# Design review: a helical minibinder against ThiS

The site on thiamine biosynthesis protein ThiS from Bacillota poses a mixed chemical problem. Its strands and loops present aromatic and aliphatic side chains alongside carboxylates, small polar groups and exposed backbone. A binder has to cover the nonpolar surface while compensating the polar groups for any water it displaces.

Target sequence: MKVQVYPPPFAKLKDLDEDGMLILEAGATLYTVYRRLWIPLALQPLVICNVNYERVKMKTRLRDGDIISFILPLAGG

Starting design, 81 residues: PSLPERLRLSLETFIIDMRAARGKSKAAQLKALERWSQHFRDAANYYLAKEDDPEEKAEMRRILATQQRIAAGFLAEIEAQ

Predicted starting complex, target first:
Amino acid sequence: MKVQVYPPPFAKLKDLDEDGMLILEAGATLYTVYRRLWIPLALQPLVICNVNYERVKMKTRLRDGDIISFILPLAGG
Amino acid sequence: PSLPERLRLSLETFIIDMRAARGKSKAAQLKALERWSQHFRDAANYYLAKEDDPEEKAEMRRILATQQRIAAGFLAEIEAQ
Repeated sequence: MKVQVYPPPFAKLKDLDEDGMLILEAGATLYTVYRRLWIPLALQPLVICNVNYERVKMKTRLRDGDIISFILPLAGG
Repeated sequence: PSLPERLRLSLETFIIDMRAARGKSKAAQLKALERWSQHFRDAANYYLAKEDDPEEKAEMRRILATQQRIAAGFLAEIEAQ
């Protein structure tokens, strides 16, 4: 399956194509995306991740065409 | 957080992502501007469709207009490179 990814600036992008698409195996979760982007454990609390514009749990299973985006609350108002 | 607050956080994230793109080629910065702006518009439209309060909707429309002005500023910066 493929998902559209809007990664945080510190992510590793090697697995994203030029349009930000990521190929995942069936049964992949949001945690799978964190691993594929090589987001360090120490930085995980610094981002909010949305699936289809809604915050979800790390163990949430993903579907083909899901949109994954990262919100950086550290920029604060 | 309210839907306008979520959209404000998305605007701040848009700014951070465009600043992070500054070290890339002109073509890459233009593509980032297009991609991140489209994502922001889609998020704004999603939240506007969910919100029933006219004052909250108006606030989100103001945030969207602000993003458009900021995006135009990034475009001018990139075009000057």

All structures and outcomes here are computed predictions, not laboratory measurements. Each variant carries one binder mutation and is compared with the working design, the best one up to that point.

## Helix 2 and the target's strands

The binder carrying p.His39Phe is predicted to fall far short of the working design. His39, on helix 2, rests against target Tyr6, Tyr53 and Ser69, whereas the phenylalanine variant has no reliable bound arrangement. Phenylalanine keeps a flat ring but is larger and lacks nitrogens, so histidine's size or polarity may matter here.

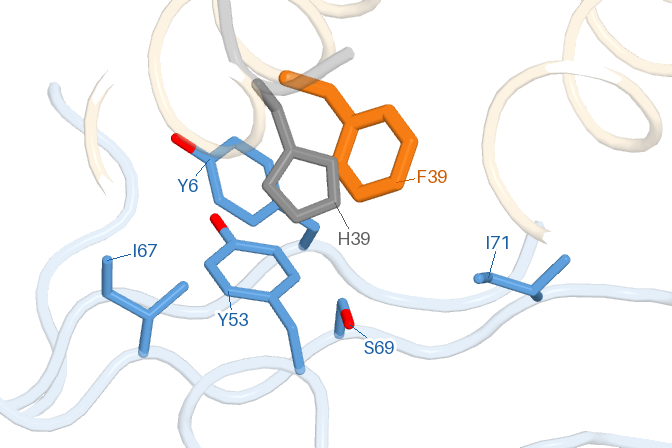
The p.His39Phe site with target Tyr6, Tyr53 and Ser69, showing the old side chain in gray, the new one in orange and target residues in blue. In every panel, a dashed line is a polar contact in that particular model; some don't hold up in repeat predictions, and the text doesn't count them.

With p.Asp42Asn, the modelled complex stays about as strong as before. Binder Asp42 only grazes target Tyr53, and the neutral amide lies more fully against it. Binder Arg35 gains packing with target Asp19, while binder Tyr47 loses its packing with Tyr53. These shifts may cancel, and the mutation is not kept.

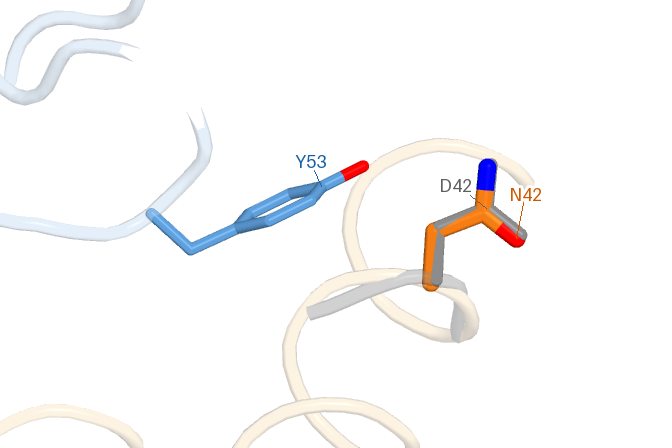
The p.Asp42Asn site with target Tyr53.

When it comes to p.Arg35Glu, predicted binding gets far worse. Arg35 hydrogen-bonds to the backbone of target Val5 and Asp19 and lies against Tyr6, while glutamate merely brushes Tyr6. The shorter acid cannot donate those hydrogen bonds and may also be repelled by Asp19. Arginine stays.

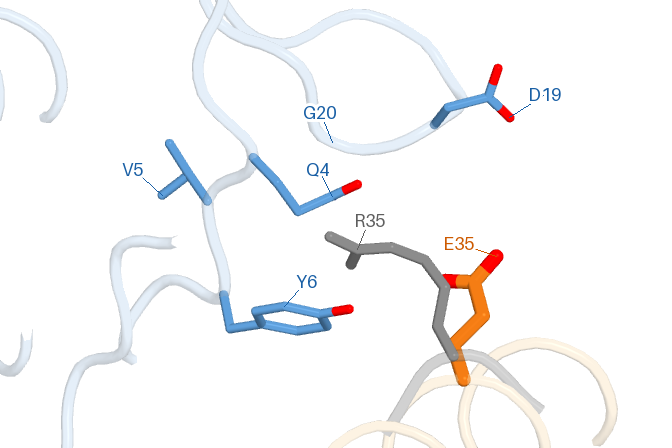
The p.Arg35Glu site with target Val5, Tyr6 and Asp19.

## The target's C-terminal tail and Tyr53 loop

The computed verdict on p.Glu12Gly is an improvement. Glu12, on helix 1, scarcely reaches target Ala75, and glycine makes no lasting contact. Binder Tyr47 also loses its packing against target Tyr53, so the contacts do not explain the gain. This variant becomes the working design.

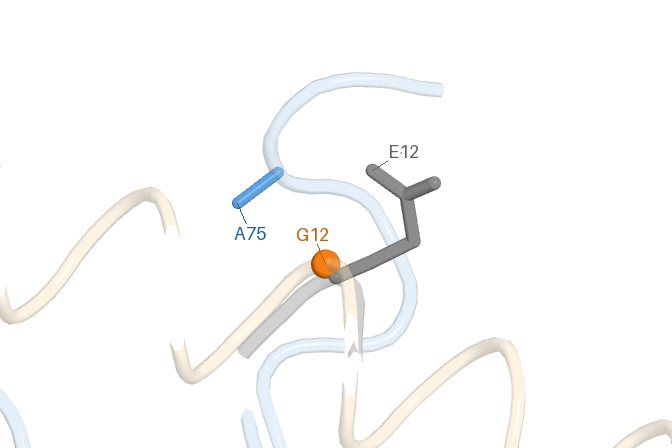
The p.Glu12Gly site with target Ala75.

In predicted binding, the p.Tyr46Arg variant is severely impaired. Tyr46, on helix 2, lies against target Tyr53 and Glu54 and hydrogen-bonds to the latter. With arginine, the binder's placement becomes uncertain. A positive charge near Glu54 apparently cannot replace a ring and hydroxyl that serve both neighbours, and tyrosine is retained.

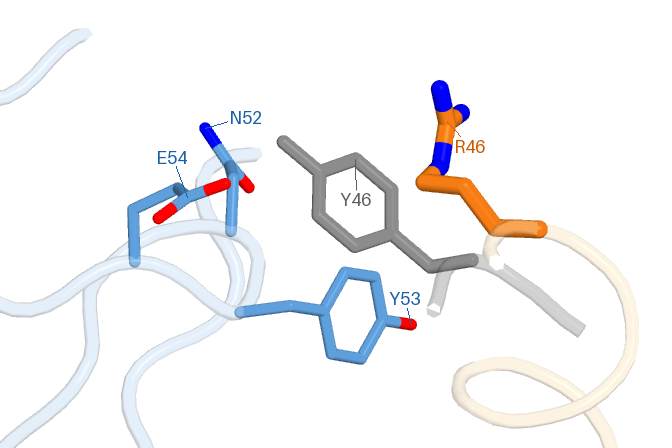
The p.Tyr46Arg variant laid onto the earlier pose, with target Asn52, Tyr53 and Glu54.

The binder carrying p.Leu9Arg roughly matches the working design in predicted binding. Both side chains reach from helix 1 to target Pro73, suggesting that arginine's hydrocarbon stem can stand in for leucine. Binder Tyr47 loses its hydrogen bond to the backbone of target Tyr53 at little apparent cost. Leucine stays.

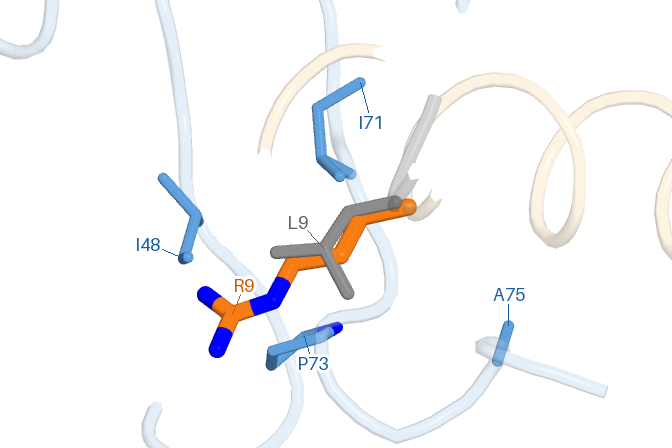
The p.Leu9Arg site with target Ile71, Pro73 and Ala75.

With p.Asp42Asn, now on the Gly12 background, the complex's expected strength is about the same. Acid and amide both contact target Tyr53, and binder His39 gains a contact with that ring. The charge at position 42 seems to matter little, and aspartate remains.

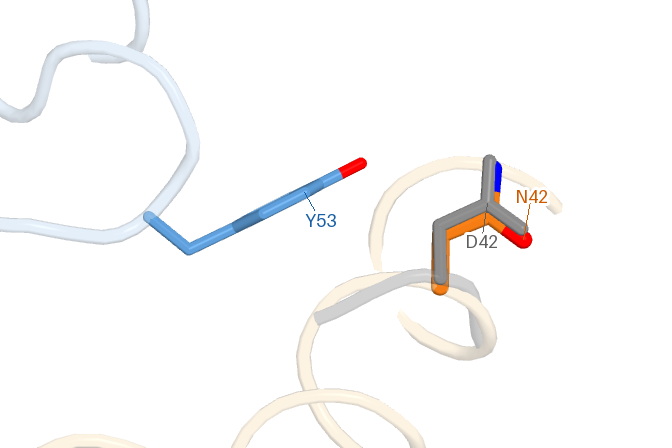
The p.Asp42Asn site beside target Tyr53.

As for p.Ala43Leu, modelled binding gets worse. Alanine and leucine both meet target Tyr53 from helix 2, and binder His39 gains contact with it too. However, binder Arg6 loses its salt bridge to target Glu54, and binder Tyr47 its hydrogen bond to the Tyr53 backbone. Leucine plausibly disturbs its surroundings without finding a new partner in return, and it is not kept.

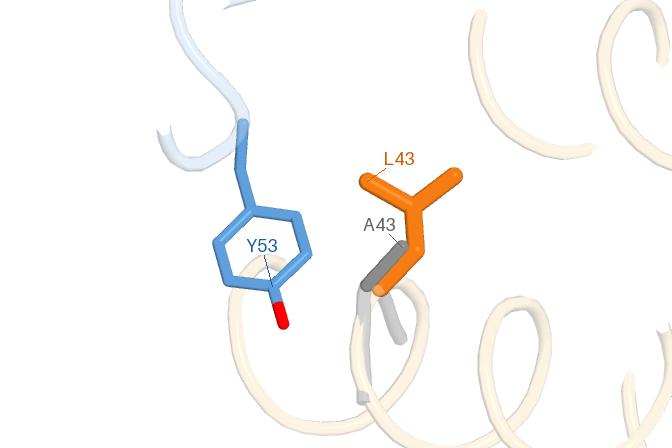
The p.Ala43Leu site with target Tyr53.

## The target's acidic loop and Tyr6 surface

The prediction for p.Lys31Tyr is a large setback. Lys31, on helix 2, forms a salt bridge with target Asp19 and a hydrogen bond to the backbone of Glu18. The tyrosine variant has no well-defined binding position. Loss of the positive charge facing this acidic loop is a likely contributor, and lysine stays.

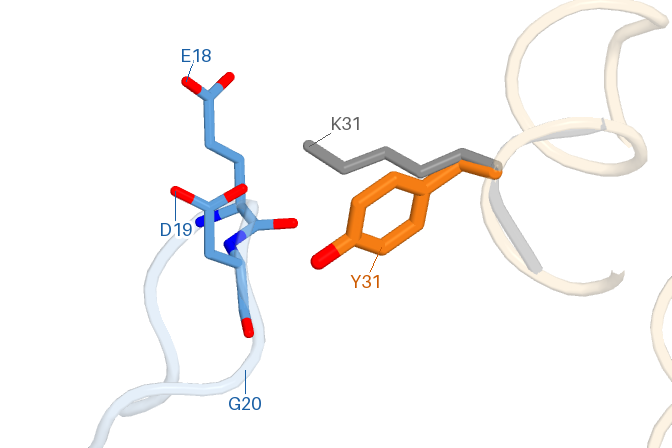
The p.Lys31Tyr variant laid onto the earlier pose, with target Glu18, Asp19 and Gly20.

In computed binding, the p.His39Ile variant is greatly impaired. In the working design His39 sits against target Tyr6 and Ser69, but with isoleucine no dependable complex emerges. A branched hydrocarbon probably suits this pairing of ring and hydroxyl less well than flat, polar histidine, which is retained.

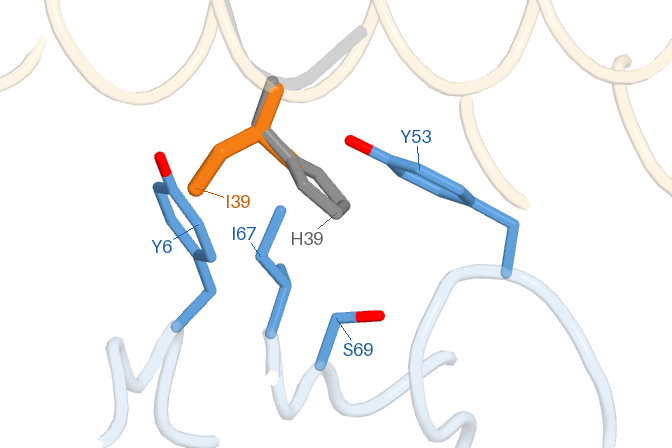
The p.His39Ile variant laid onto the earlier pose, with target Tyr6, Tyr53 and Ser69.

The binder carrying p.His39Tyr is predicted to underperform the working design by a wide margin. Histidine's contacts with target Tyr6 and Ser69 give way to an uncertain placement. Being both aromatic and polar appears insufficient, perhaps because tyrosine holds its polar group much farther out. Histidine again stays.

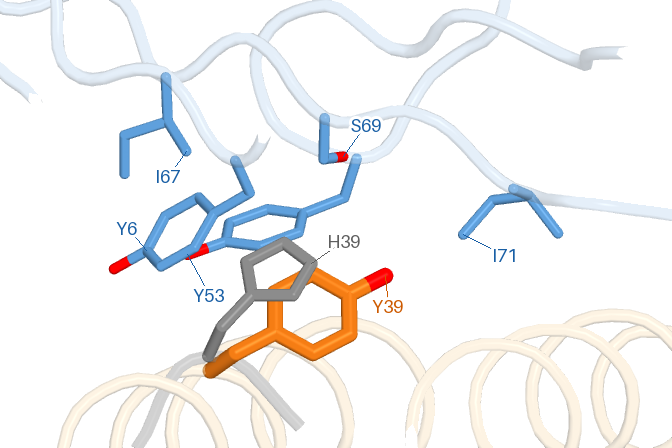
The p.His39Tyr variant laid onto the earlier pose, with target Tyr6, Tyr53 and Ser69.

Owing to p.Lys31Asn, the modelled complex weakens. Asparagine only skims target Glu18, giving up lysine's backbone hydrogen bond there and its salt bridge to Asp19. The penalty is smaller than with tyrosine, but both results suggest a need for reach and positive charge. Lysine is kept.

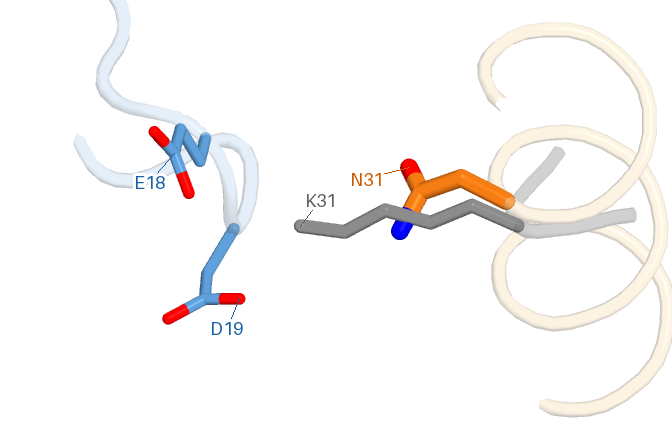
The p.Lys31Asn site with target Glu18 and Asp19.

When it comes to p.Arg35His, expected binding gets much worse. Arginine ties into the backbone of target Val5 and Asp19 and leans on Tyr6, whereas the histidine variant cannot be placed reliably. Like glutamate, histidine probably lacks the length and array of hydrogen-bond donors needed to span both backbone sites. Arginine remains.

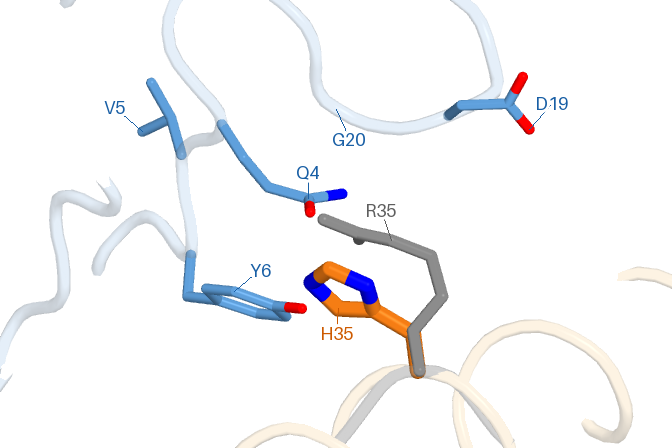
The p.Arg35His variant laid onto the earlier pose, with target Val5, Tyr6 and Asp19.

The computed verdict on p.Trp36Glu is a major setback. Trp36, on helix 2, covers target Tyr6 and Pro7, and the glutamate variant yields no trustworthy bound structure. A carboxylate is costly to bury and likely a poor substitute for the broad indole against these rings. Tryptophan stays.

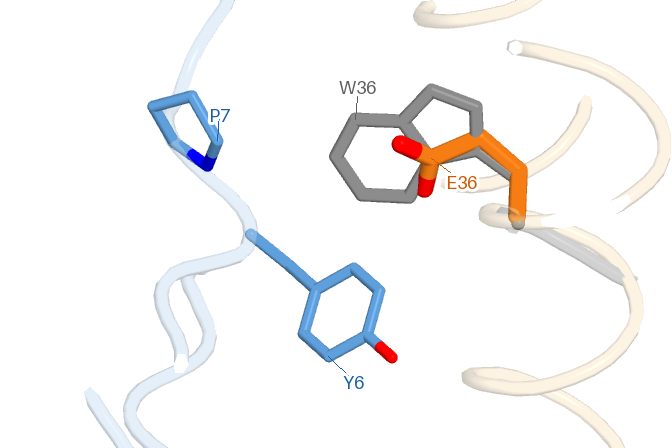
The p.Trp36Glu variant laid onto the earlier pose, with target Tyr6 and Pro7.

## The periphery and the surface around target Ser69

In predicted binding, the p.Asp17Val variant is improved. Asp17, on helix 1, has glancing contact with target Pro7 and Pro9, and valine only with Pro9. Binder Lys31 loses its hydrogen bond to the backbone of target Glu18. The contacts offer no clear explanation, though removing a charge beside nonpolar prolines may help. Val17 joins Gly12 in the working design.

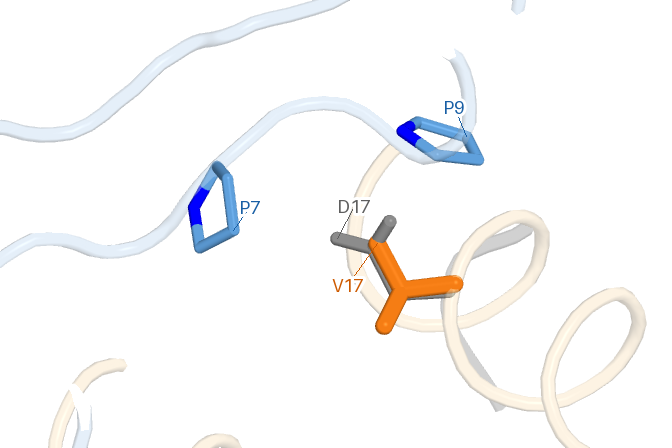
The p.Asp17Val site with target Pro7 and Pro9.

The binder carrying p.Ala43Arg is predicted to outperform the working design. Alanine meets only target Tyr53, while arginine keeps that contact, reaches Ile71 and hydrogen-bonds to Asn50 and Ser69. Binder Lys31 also regains its bond to target Glu18. In exchange, binder Arg6 loses its salt bridge to target Glu54, and target Tyr53 loses packing from binder Asp42 and the backbone hydrogen bond from binder Tyr47. Leucine incurs similar losses at this position, so arginine's new partners probably make the difference. Arg43 is carried forward.

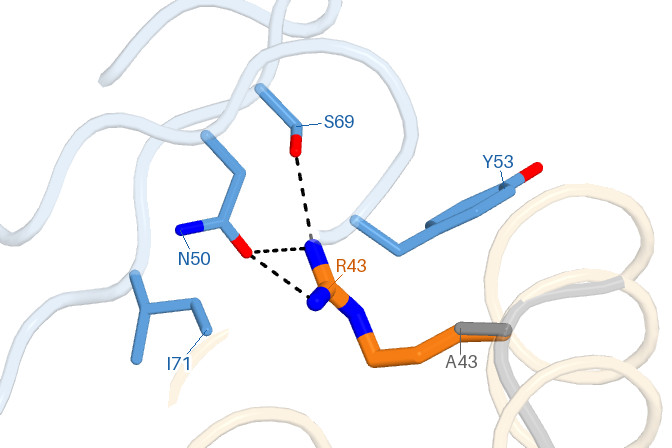
The p.Ala43Arg site with target Asn50, Tyr53, Ser69 and Ile71.

With p.Met60Ile, the modelled complex holds about as well as before. Position 60 lies on helix 3, and neither side chain makes sustained contact with the target, which fits a neutral exchange of nonpolar residues. Methionine stays.

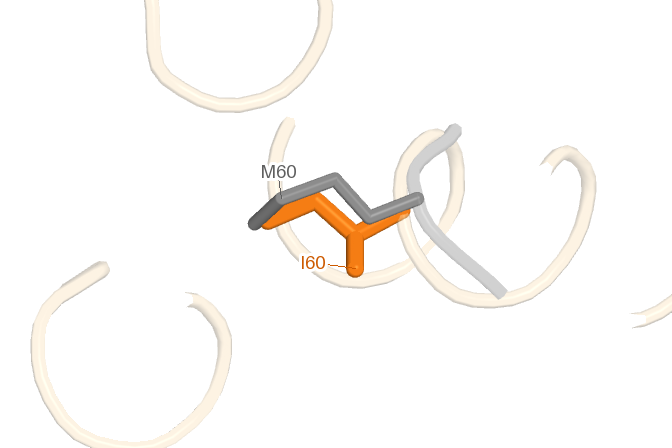
The p.Met60Ile site, with no target residue close enough to draw.

As for p.His39Phe, now alongside Gly12, Val17 and Arg43, predicted binding again gets far worse. Histidine touches target Tyr6 and Tyr53, and phenylalanine keeps both while adding Ile67 and Ser69. More contact need not mean a better fit: the larger, nonpolar ring may crowd the site or cover the serine hydroxyl without offering it a partner. The mutation is not kept.

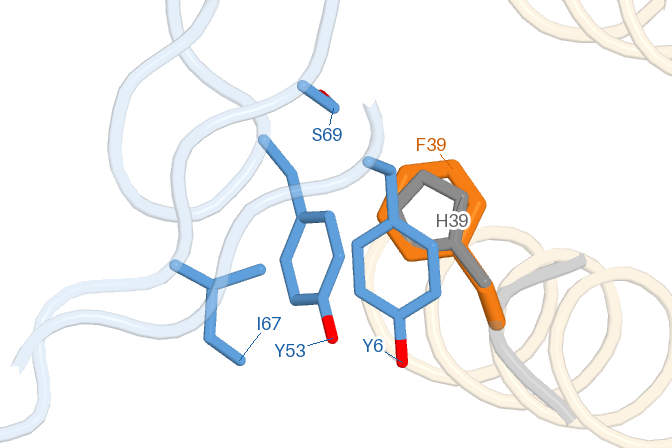
The p.His39Phe site with target Tyr6, Tyr53, Ile67 and Ser69.

## The whole interface

The best design overall combines p.Glu12Gly, p.Asp17Val and p.Ala43Arg. It ranks far above the start in predicted binding, with a well-defined modelled interface.

Final sequence: PSLPERLRLSLGTFIIVMRAARGKSKAAQLKALERWSQHFRDRANYYLAKEDDPEEKAEMRRILATQQRIAAGFLAEIEAQ

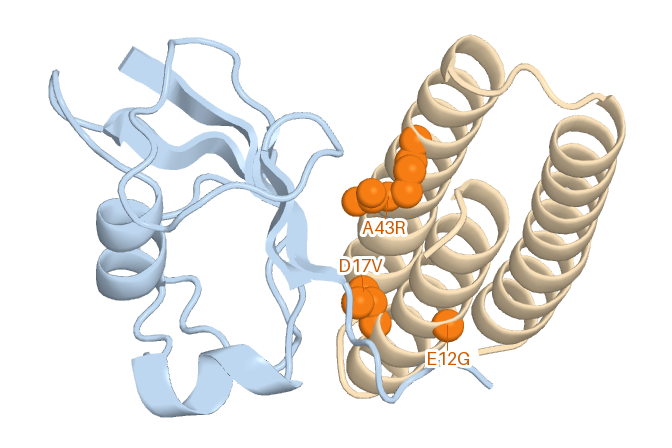
The final complex, with the target in pale blue, the binder in pale orange and side chains that differ from the start as orange spheres.

The predictions favor an interface carried by binder helix 2. They call for long, positive side chains at three positions: Lys31 for the target's acidic loop, Arg35 for the backbone of target Val5 and Asp19, and Arg43 for target Asn50 and Ser69. They also favor particular rings: broad Trp36 over target Tyr6 and Pro7, compact, polar His39 against target Tyr6 and Tyr53, and hydroxyl-bearing Tyr46 at target Tyr53 and Glu54. Binder Thr13 and Ile16 contact the target's tail and binder Lys50 pairs with target Glu54, although no variant tests these.

At the edge, the predictions prefer glycine at binder position 12 and valine at 17 to the original acids, for uncertain reasons, and are indifferent to the substitutions tried at 9, 42 and 60. They argue against giving up reach and charge at 31 or 35, exchanging the rings at 36 or 46 for charged side chains, adding purely nonpolar bulk at 43, and replacing His39 with a larger ring or a branched hydrocarbon.